# Designing a minibinder against a Crp/Fnr family regulator

A methionine sits in the middle of this binding site, on a helix whose exposed face is largely hydrophobic. It belongs to a Crp/Fnr family transcriptional regulator from the Terrabacteria group, and the sequence used may be just one domain of that protein. All structures and binding effects here were computed rather than measured, and they may be mistaken.

Target sequence: MAEINMFRNSPDLRTVAAGEVLFREGDTGDVMYAVTEGALHLSVDGRVVDEVGPGQIVGEMALIDQSPRSATATAAVDSTIVPVDRKRFVYLVQEHPTFALLVMELMAARLRRANTGG

Starting 93-residue binder: DSEELRARLYELIPEAEELIRILEEIIAKMPDDDEGKFIKEFFEFMKKELKEVKKLAREFVKSGDVKDPKKIDMIMRYLKLVMMIINIYMKKQ

Co-folded model of the target and the binder:
């Protein structure tokens, strides 16, 4: 499984308590989040469709086209996350080739799961 | 409208194909030393991922089997994000 581990010691770690909603389907947003500890559930229309753990990302679509959040992200357990805005995302892609590879691999895996699970 | 989203996704496929051709040209020009081989492997992986997402996009456009706007939108967004990542990295080079 592909994992993005570069954020584990980030100075801007944020905690999300179990049951806390990080963002809701339909919200505007402009950052993605890297998960460093714990787990988030992604739900659509009240149904959990994915679980995101350490080394994975959520909310990346906001960076592409500022579209509304496509799912609700809720902490399944006490979790820690790192916010990544567009400028930081561009910097990370440019300066950390493994970050770019891992992001692409994680997203392709999600797409494959959604296509087969559908 | 799912038909409008399918049309937009269809328009992205030629853009992805052009980017694949550009990646192939970059890969062909990479030197055969250790640094060039590392960067070549990175571009090969990017090309592979772009091809995989494009394949899913093409299958979804052709099937007509699923007219779920959220699935179409998800595929379109992932294709755009992969292309964005590749373009960002290519500018660095």
């Amino acid at each position: 499984m592909a994992e993005i581990n570069m954020f584990r010691n980030s100075p801007d770690l944020r905690t999300v308590a179990a049951g806390e909603v990080l963002f809701r389907e339909g919200d505007t947003g402009d950052v993605m989040y890297a998960v460093t500890e714990g787990a988030l559930h992604l739900s659509v229309d009240g149904r959990v469709v994915d679980e995101v753990g350490p080394g994975q990302i959520v909310g990346e679509m906001a960076l592409i086209d500022q579209s509304p959040r496509s799912a609700t992200a809720t902490a399944a357990v006490d979790s820690t996350i790192v916010p990544v805005d567009r400028k930081r995302f561009v910097y990370l892609v440019q300066e950390h080739p493994t970050f770019a590879l891992l992001v692409m691999e994680l997203m392709a895996a999600r797409l494959r799961r959604a296509n087969t699970g559908g | 409208d799912s038909e409008e989203l399918r049309a937009r996704l269809y328009e992205l496929i030629p853009e992805a194909e052009e980017l694949i051709r550009i990646l192939e040209e970059i890969i062909a020009k990479m030197p055969d030393d250790d640094e060039g081989k590392f960067i070549k492997e990175f571009f090969e992986f990017m090309k592979k991922e772009l091809k995989e997402v494009k394949k899913l996009a093409r299958e979804f456009v052709k099937s007509g089997d699923v007219k779920d706007p959220k699935k179409i939108d998800m595929i379109m967004r992932y294709l755009k994000l992969v292309m964005m990542i590749i373009n960002i990295y290519m500018k660095k080079q």

The binder lay against the target with two helices. Its helix 2 met the target's P97, A100, L101 and the central methionine, M104. Its helix 3 ran from the target's L111 and A114, past M107 and I64, to F89 and Q94.

Each round made replacements in the parent, the best design so far. Replaced residues always belong to the binder, and the residues they touch belong to the target.

## Helix 3 and its flanks

Round 1 tried V53L/K70V/K71L. V53 had grazed the target's L111, K70 had no stable partner, and K71 had brushed A114, N115 and G118. The set was predicted to leave binding unchanged, so the starting design remained the parent. L71 settled against A114 and N115, while L53 and V70 engaged no more than their predecessors. A little extra packing at the rim apparently counted for little.

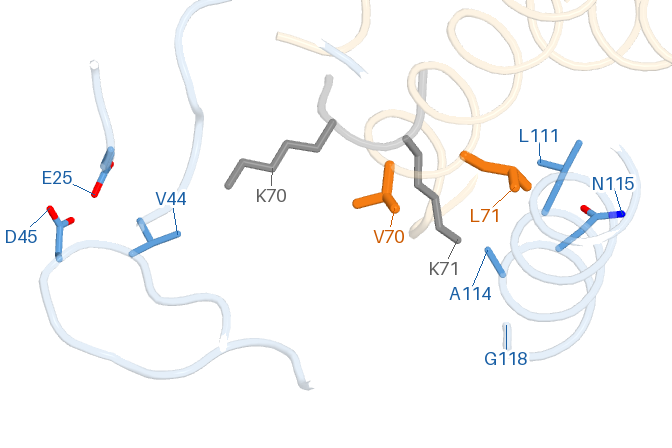
K71L and K70V near the target's V44, A114 and N115, with old side chains in gray, new ones in orange and target residues in blue. Here and below, any dashes link polar atoms that lie close in one sampled model; the discussion ignores those that don't recur across predictions.

Round 2 made Y78F, removing the hydroxyl from a ring that lay against the target's M61, M107, R110 and L111. In the models, the replacement appeared neutral, and it was not kept. F78 touched M104 and A108 instead, which suggested that an aromatic ring could sit here in more than one way.

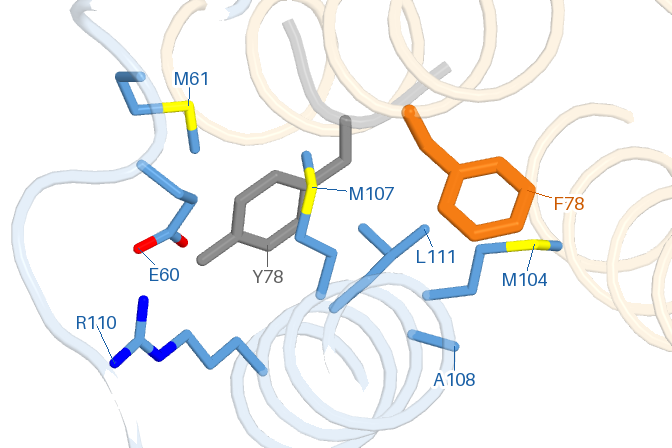
Y78F among the target's M61, M104, M107, A108 and L111.

Round 3 introduced V82I at a valine that touched the target's M104. With this replacement, affinity was expected to hold steady, and the parent stood. Isoleucine met the same methionine, so its extra carbon was tolerated but found no new partner.

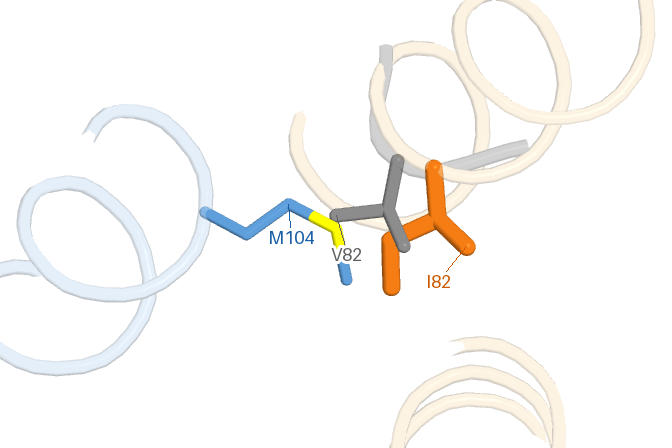
V82I beside the target's M104.

Round 4 tested K70N, at the lysine with no lasting target contact. Predicted binding was preserved, and the parent stayed. Asparagine found no partner either, so exchanging a charged side chain for a neutral polar one probably altered little.

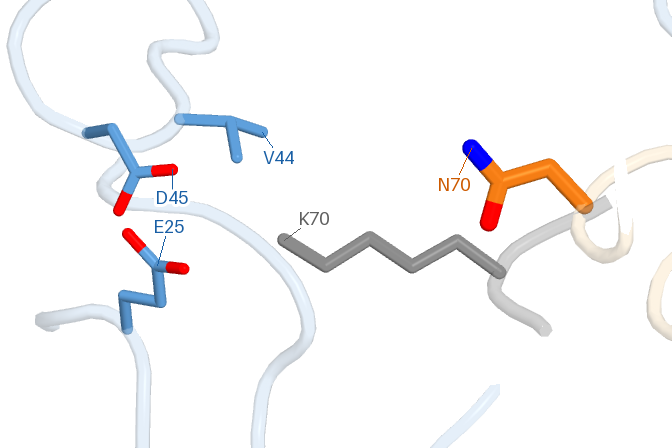
K70N near the target's E25, V44 and D45.

Round 5 combined K70F/I85N. Unlike the unengaged K70, I85 had nestled among the target's F89, V93, A100, V103 and M104. Modelled affinity was diminished relative to the parent, and the pair was dropped. F70 reached V44 and V49, but N85 only skimmed V93, A100 and M104. Placing a polar amide in a hydrophobic hollow was the likelier cost, although neither replacement was tested alone.

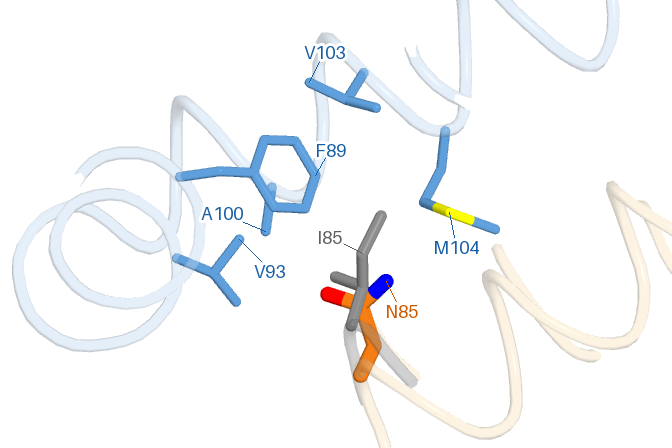
I85N with the target's F89, V93, A100, V103 and M104.

Round 6 made K92R. The lysine had rested on the target's Q94 and formed a salt bridge with E95. The replacement left computed binding unchanged and was not adopted. Arginine kept both interactions, as suits another long, positively charged side chain.

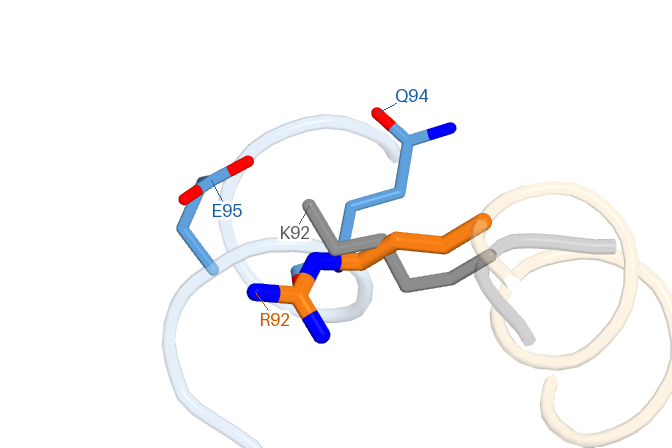
K92R beside the target's Q94 and E95.

Round 7 paired K71F/K80S. K71 had lightly touched the target's A114, N115 and G118, and K80 had leaned on I64. The pair appeared to compromise predicted binding and was discarded. The variant could not be placed on the target with confidence, so there were no reliable contacts to explain the loss.

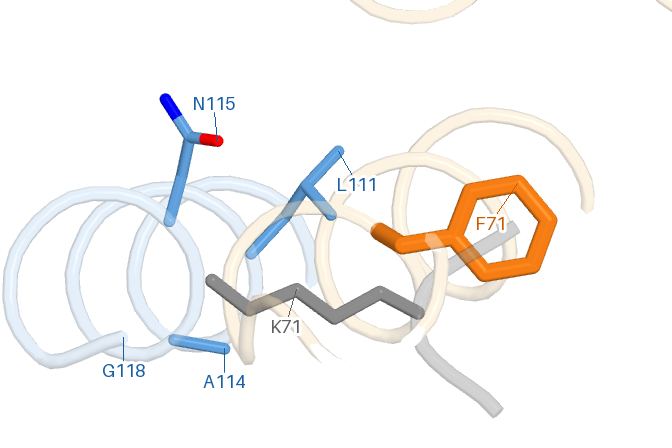
K71F, with the variant laid onto the parent's pose, near the target's L111, A114, N115 and G118.

Round 8 tried L81Y, at a leucine surrounded by the target's E60, I64, F89 and M107. Affinity was expected to stay level, and the starting design was still the parent. Tyrosine lost E60, added V103 and M104, and hydrogen-bonded to the backbone of A100. Meanwhile the binder's I85 lost M104, so the larger ring may have partly displaced a neighbor's packing.

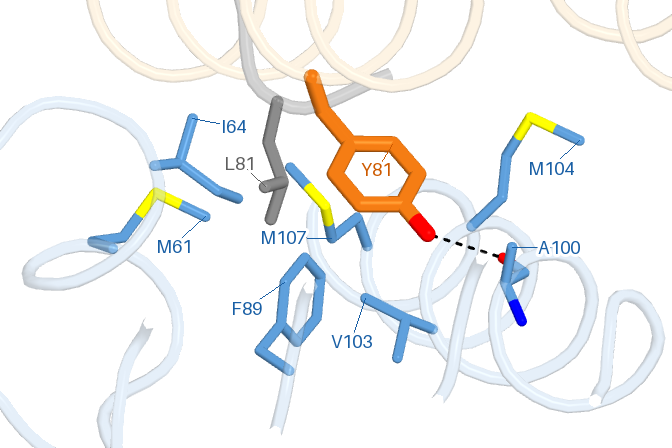
Y81 from L81Y among the target's I64, F89, A100, M104 and M107.

## Helix 2 and the surface around L101

Round 9 introduced F42L/F45Y. F42 had covered the target's P97, A100 and L101, and F45 had covered L101 and M104. Predicted binding was improved, and this variant became the parent. L42 held A100 and L101, while Y45 kept the old contacts and added E105. Nearby, the binder's F38 took over P97, and its E49 gained A108 and a salt bridge to R112. Helix 2 may have seated more comfortably, but the credit could not be divided between the replacements.

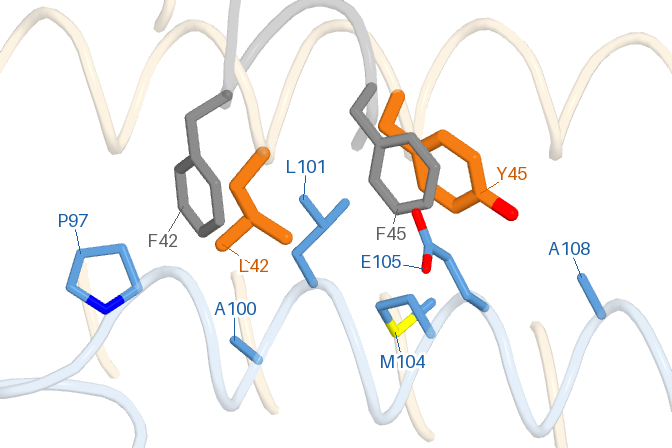
F42L and F45Y with the target's P97, A100, L101, M104 and E105.

Round 10 changed the same positions with L42M/Y45N. L42 had touched the target's A100 and L101, and Y45 had spanned L101, M104 and E105. Computed affinity fell below the parent's, so the pair was rejected. M42 traded A100 for P97, and N45 retained only L101. The short amide probably could not cover the surface that a ring had, though M42 may also have contributed.

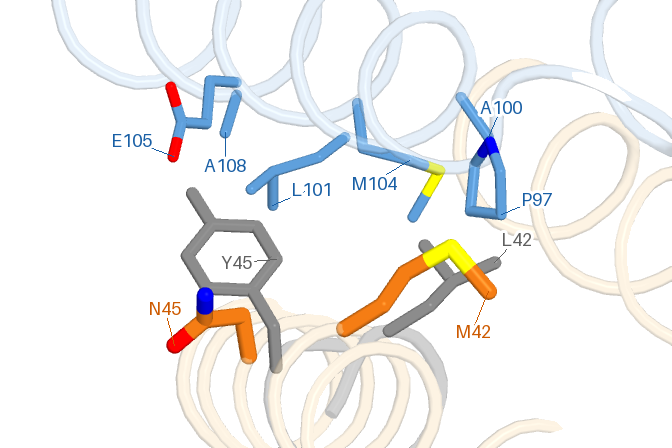
L42M and Y45N with the target's P97, A100, L101, M104 and E105.

## The F89 patch and the central helix

Round 11 made M84F. In the parent, this methionine lay against the target's L63, I64, R86 and F89. The replacement was predicted to strengthen binding and was carried forward. Phenylalanine gave up L63, kept the other partners and reached V90. A broad, rigid ring plausibly suited this patch of aromatic and aliphatic surface better than a flexible chain.

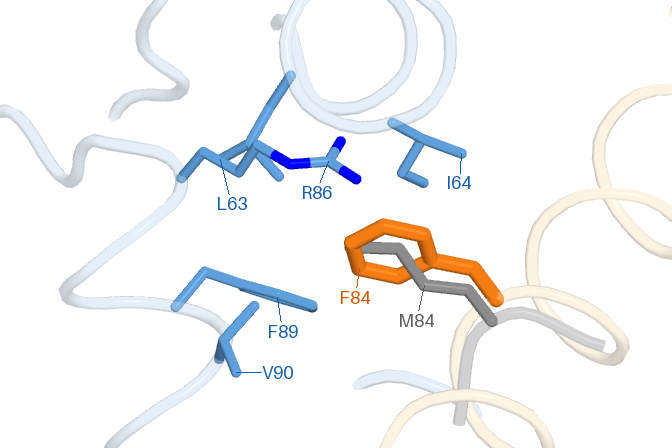
M84F among the target's L63, I64, R86, F89 and V90.

Round 12 tested Y78L/K80R. By now Y78 lay on the target's M104, M107 and A108, while K80 touched M61 and formed a salt bridge with D65. In the calculations, the pair appeared to compromise binding, and it was set aside. L78 lost A108, and R80 merely grazed I64 and D65. Either the smaller side chain or the missing salt bridge could have been responsible.

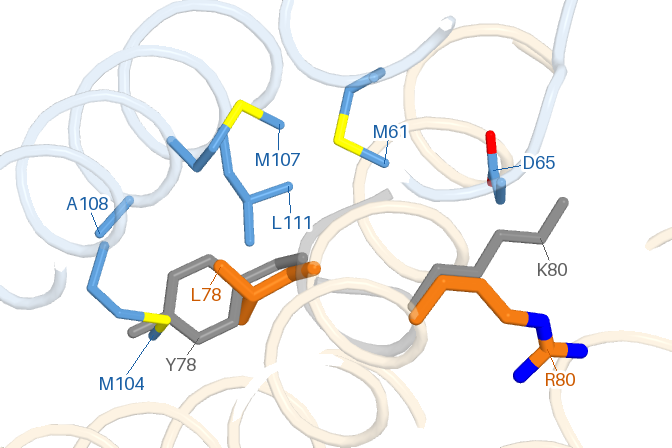
Y78L and K80R with the target's M61, D65, M104, M107 and A108.

Round 13 combined Y45L/L56R. Y45 had stretched across the target's L101, M104 and E105, and L56 had touched N115. With these replacements, affinity was expected to fall, and the parent stayed. L45 reached only L101, and R56 moved to L111. The shrunken footprint at position 45 echoed round 10 and again argued for a ring, though a second replacement again clouded the inference.

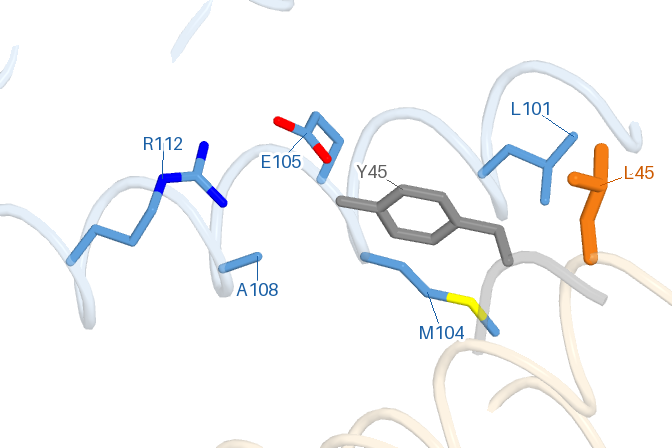
Y45L with the target's L101, M104, E105 and A108.

Round 14 tried E41I/F84M. E41 had rested on the target's L101, and F84 on I64, R86, F89 and V90. Modelled binding was impaired, and the pair was not kept. I41 scarcely reached L101, while M84 regained L63 and lost V90. Because this undid round 11, losing the ring probably explained at least part of the decline.

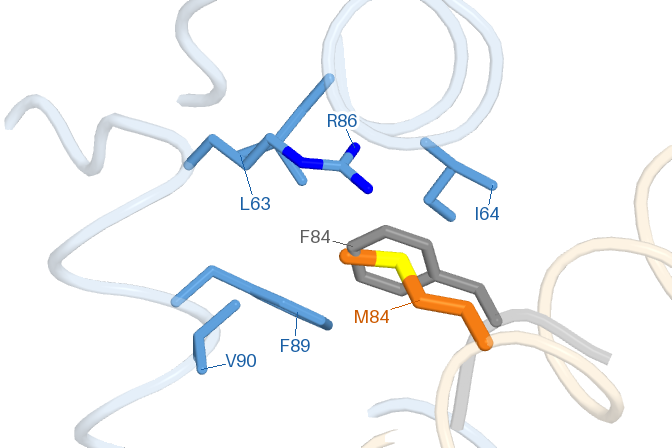
F84M among the target's L63, I64, R86, F89 and V90.

## Charged borders and the hydrophobic center

Round 15 introduced Y45F/M76R/R77D. Y45 had covered the target's L101, M104 and E105, M76 had no stable partner, and R77 had touched M61 and hydrogen-bonded to the target's S70. Predicted affinity stayed at the level of the parent, which was retained. F45 kept the tyrosine's contacts, suggesting that the hydroxyl was dispensable, and R76 remained unengaged. D77 still touched M61, but lost the hydrogen bond and sat near the like-charged D65. The contacts did not explain why this carried no evident cost.

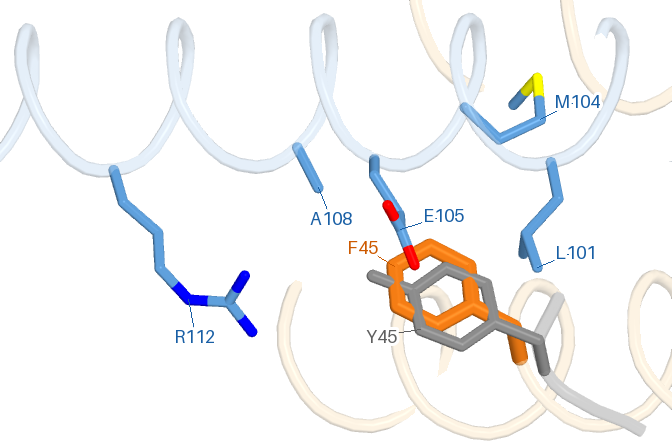
Y45F with the target's L101, M104, E105 and A108.

Round 16 made F60I/K80Q. F60 had only brushed the target's N115, while K80 had touched M61 and paired with D65. These replacements were computed to leave binding unchanged and were not adopted. I60 had no lasting contact, and Q80 kept M61 without the salt bridge. That bridge thus seemed nonessential, which shifted suspicion for round 12 toward Y78L.

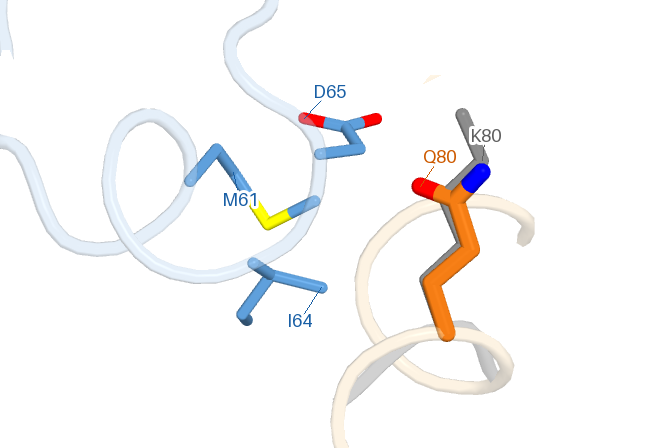
K80Q near the target's M61, I64 and D65.

Round 17 paired E49W/I88R. E49 had touched the target's A108 and formed a salt bridge with R112, and I88 had lain on V90, V93 and Q94. According to the models, the pair appeared to compromise binding, and it was dropped. The binder shifted on the target. W49 spread over M104, E105 and A108 without the salt bridge. R88 made a backbone hydrogen bond to Q94, but left its hydrophobic partners and approached the positively charged R86. Repulsion and lost packing were plausible causes, though not separable from the tryptophan's effect.

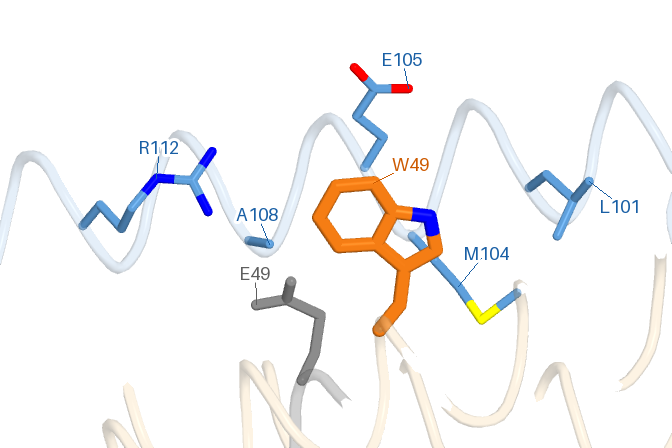
E49W with the target's M104, E105, A108 and R112.

Round 18 tested Y45F/K70Y/L81M. Y45 had lain on the target's L101, M104 and E105, K70 now touched V44, and L81 met I64, M104 and M107. With this set, affinity was expected to rise, and the variant became the parent. F45 added A108, Y70 left V44 to span V49 and A114, and M81 added E60 and F89. Flexible methionine may have filled its pocket more fully while tyrosine extended the rim, but no replacement was isolated.

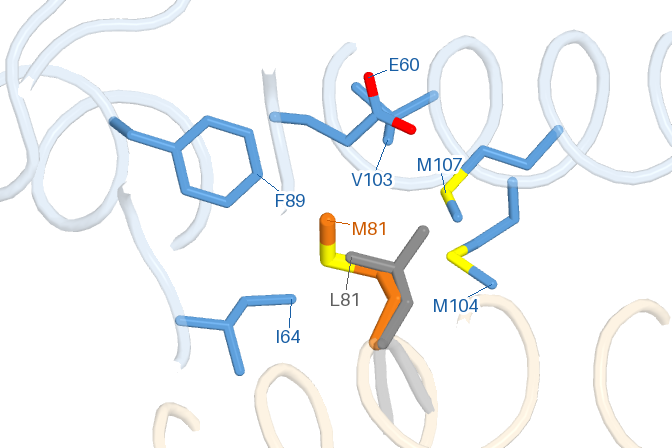
L81M among the target's E60, I64, F89, M104 and M107.

Round 19 combined K80R/M81V/F84H. K80 had paired with the target's D65, M81 had contacted E60, I64, F89, M104 and M107, and F84 had covered I64, R86, F89 and V90. Predicted binding was severely impaired, and the set was rejected. R80 kept the salt bridge and added M61, but V81 lost E60 and F89, and H84 lost R86 and V90. A shorter side chain beside a more polar ring probably left the hydrophobic center poorly filled.

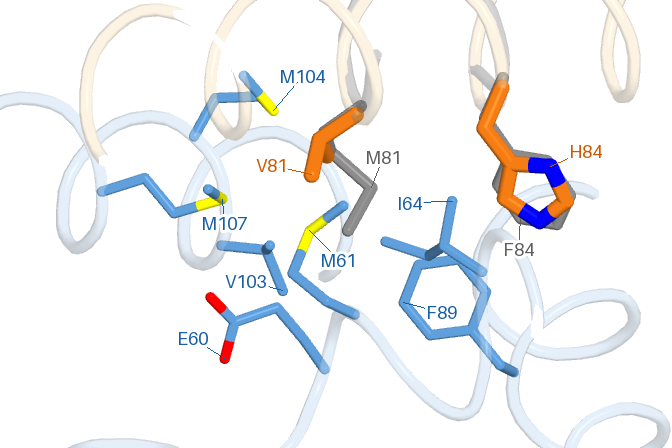
M81V and F84H with the target's E60, I64, F89, M104 and M107.

## What this target wants from a binder

The best design came from round 18 and was predicted to bind far better than the start, with a confidently modelled interface. It carried F42L/K70Y/L81M/M84F, position 45 having returned to phenylalanine.

Final binder: DSEELRARLYELIPEAEELIRILEEIIAKMPDDDEGKFIKELFEFMKKELKEVKKLAREFVKSGDVKDPYKIDMIMRYLKMVMFIINIYMKKQ

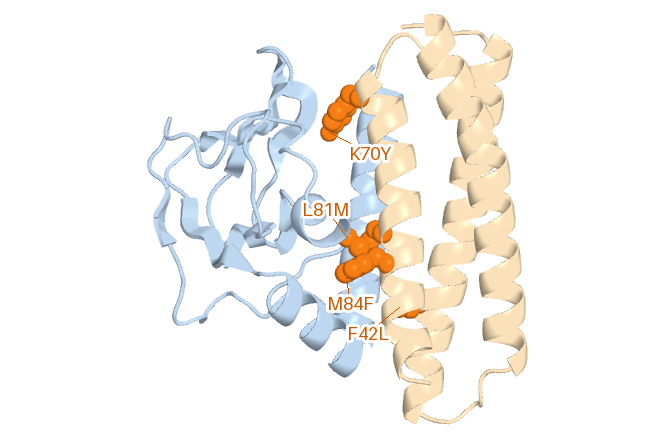
The whole final complex, with the target in pale blue, the binder in pale orange and side chains that differ from the start as orange spheres.

The predictions favored broad hydrophobic coverage from the target's I64 and F89 across to L101, M104 and M107. On the binder's helix 3, that meant phenylalanine at 84, the best-isolated gain, and a sizeable side chain such as methionine at 81. It also meant keeping a ring at 78 and isoleucine at 85 and 88. On helix 2, the favored designs had leucine at 42, an aromatic ring at 45 and glutamate at 49, facing the target's R112. At the rim, tyrosine at binder position 70 accompanied a predicted gain, while the charges at 77 and 80 seemed negotiable.

The changes to avoid, each inferred from combined replacements, were smaller side chains at binder positions 45, 78 and 81, polar ones at 84 and 85, and a positive charge at 88 near the target's R86.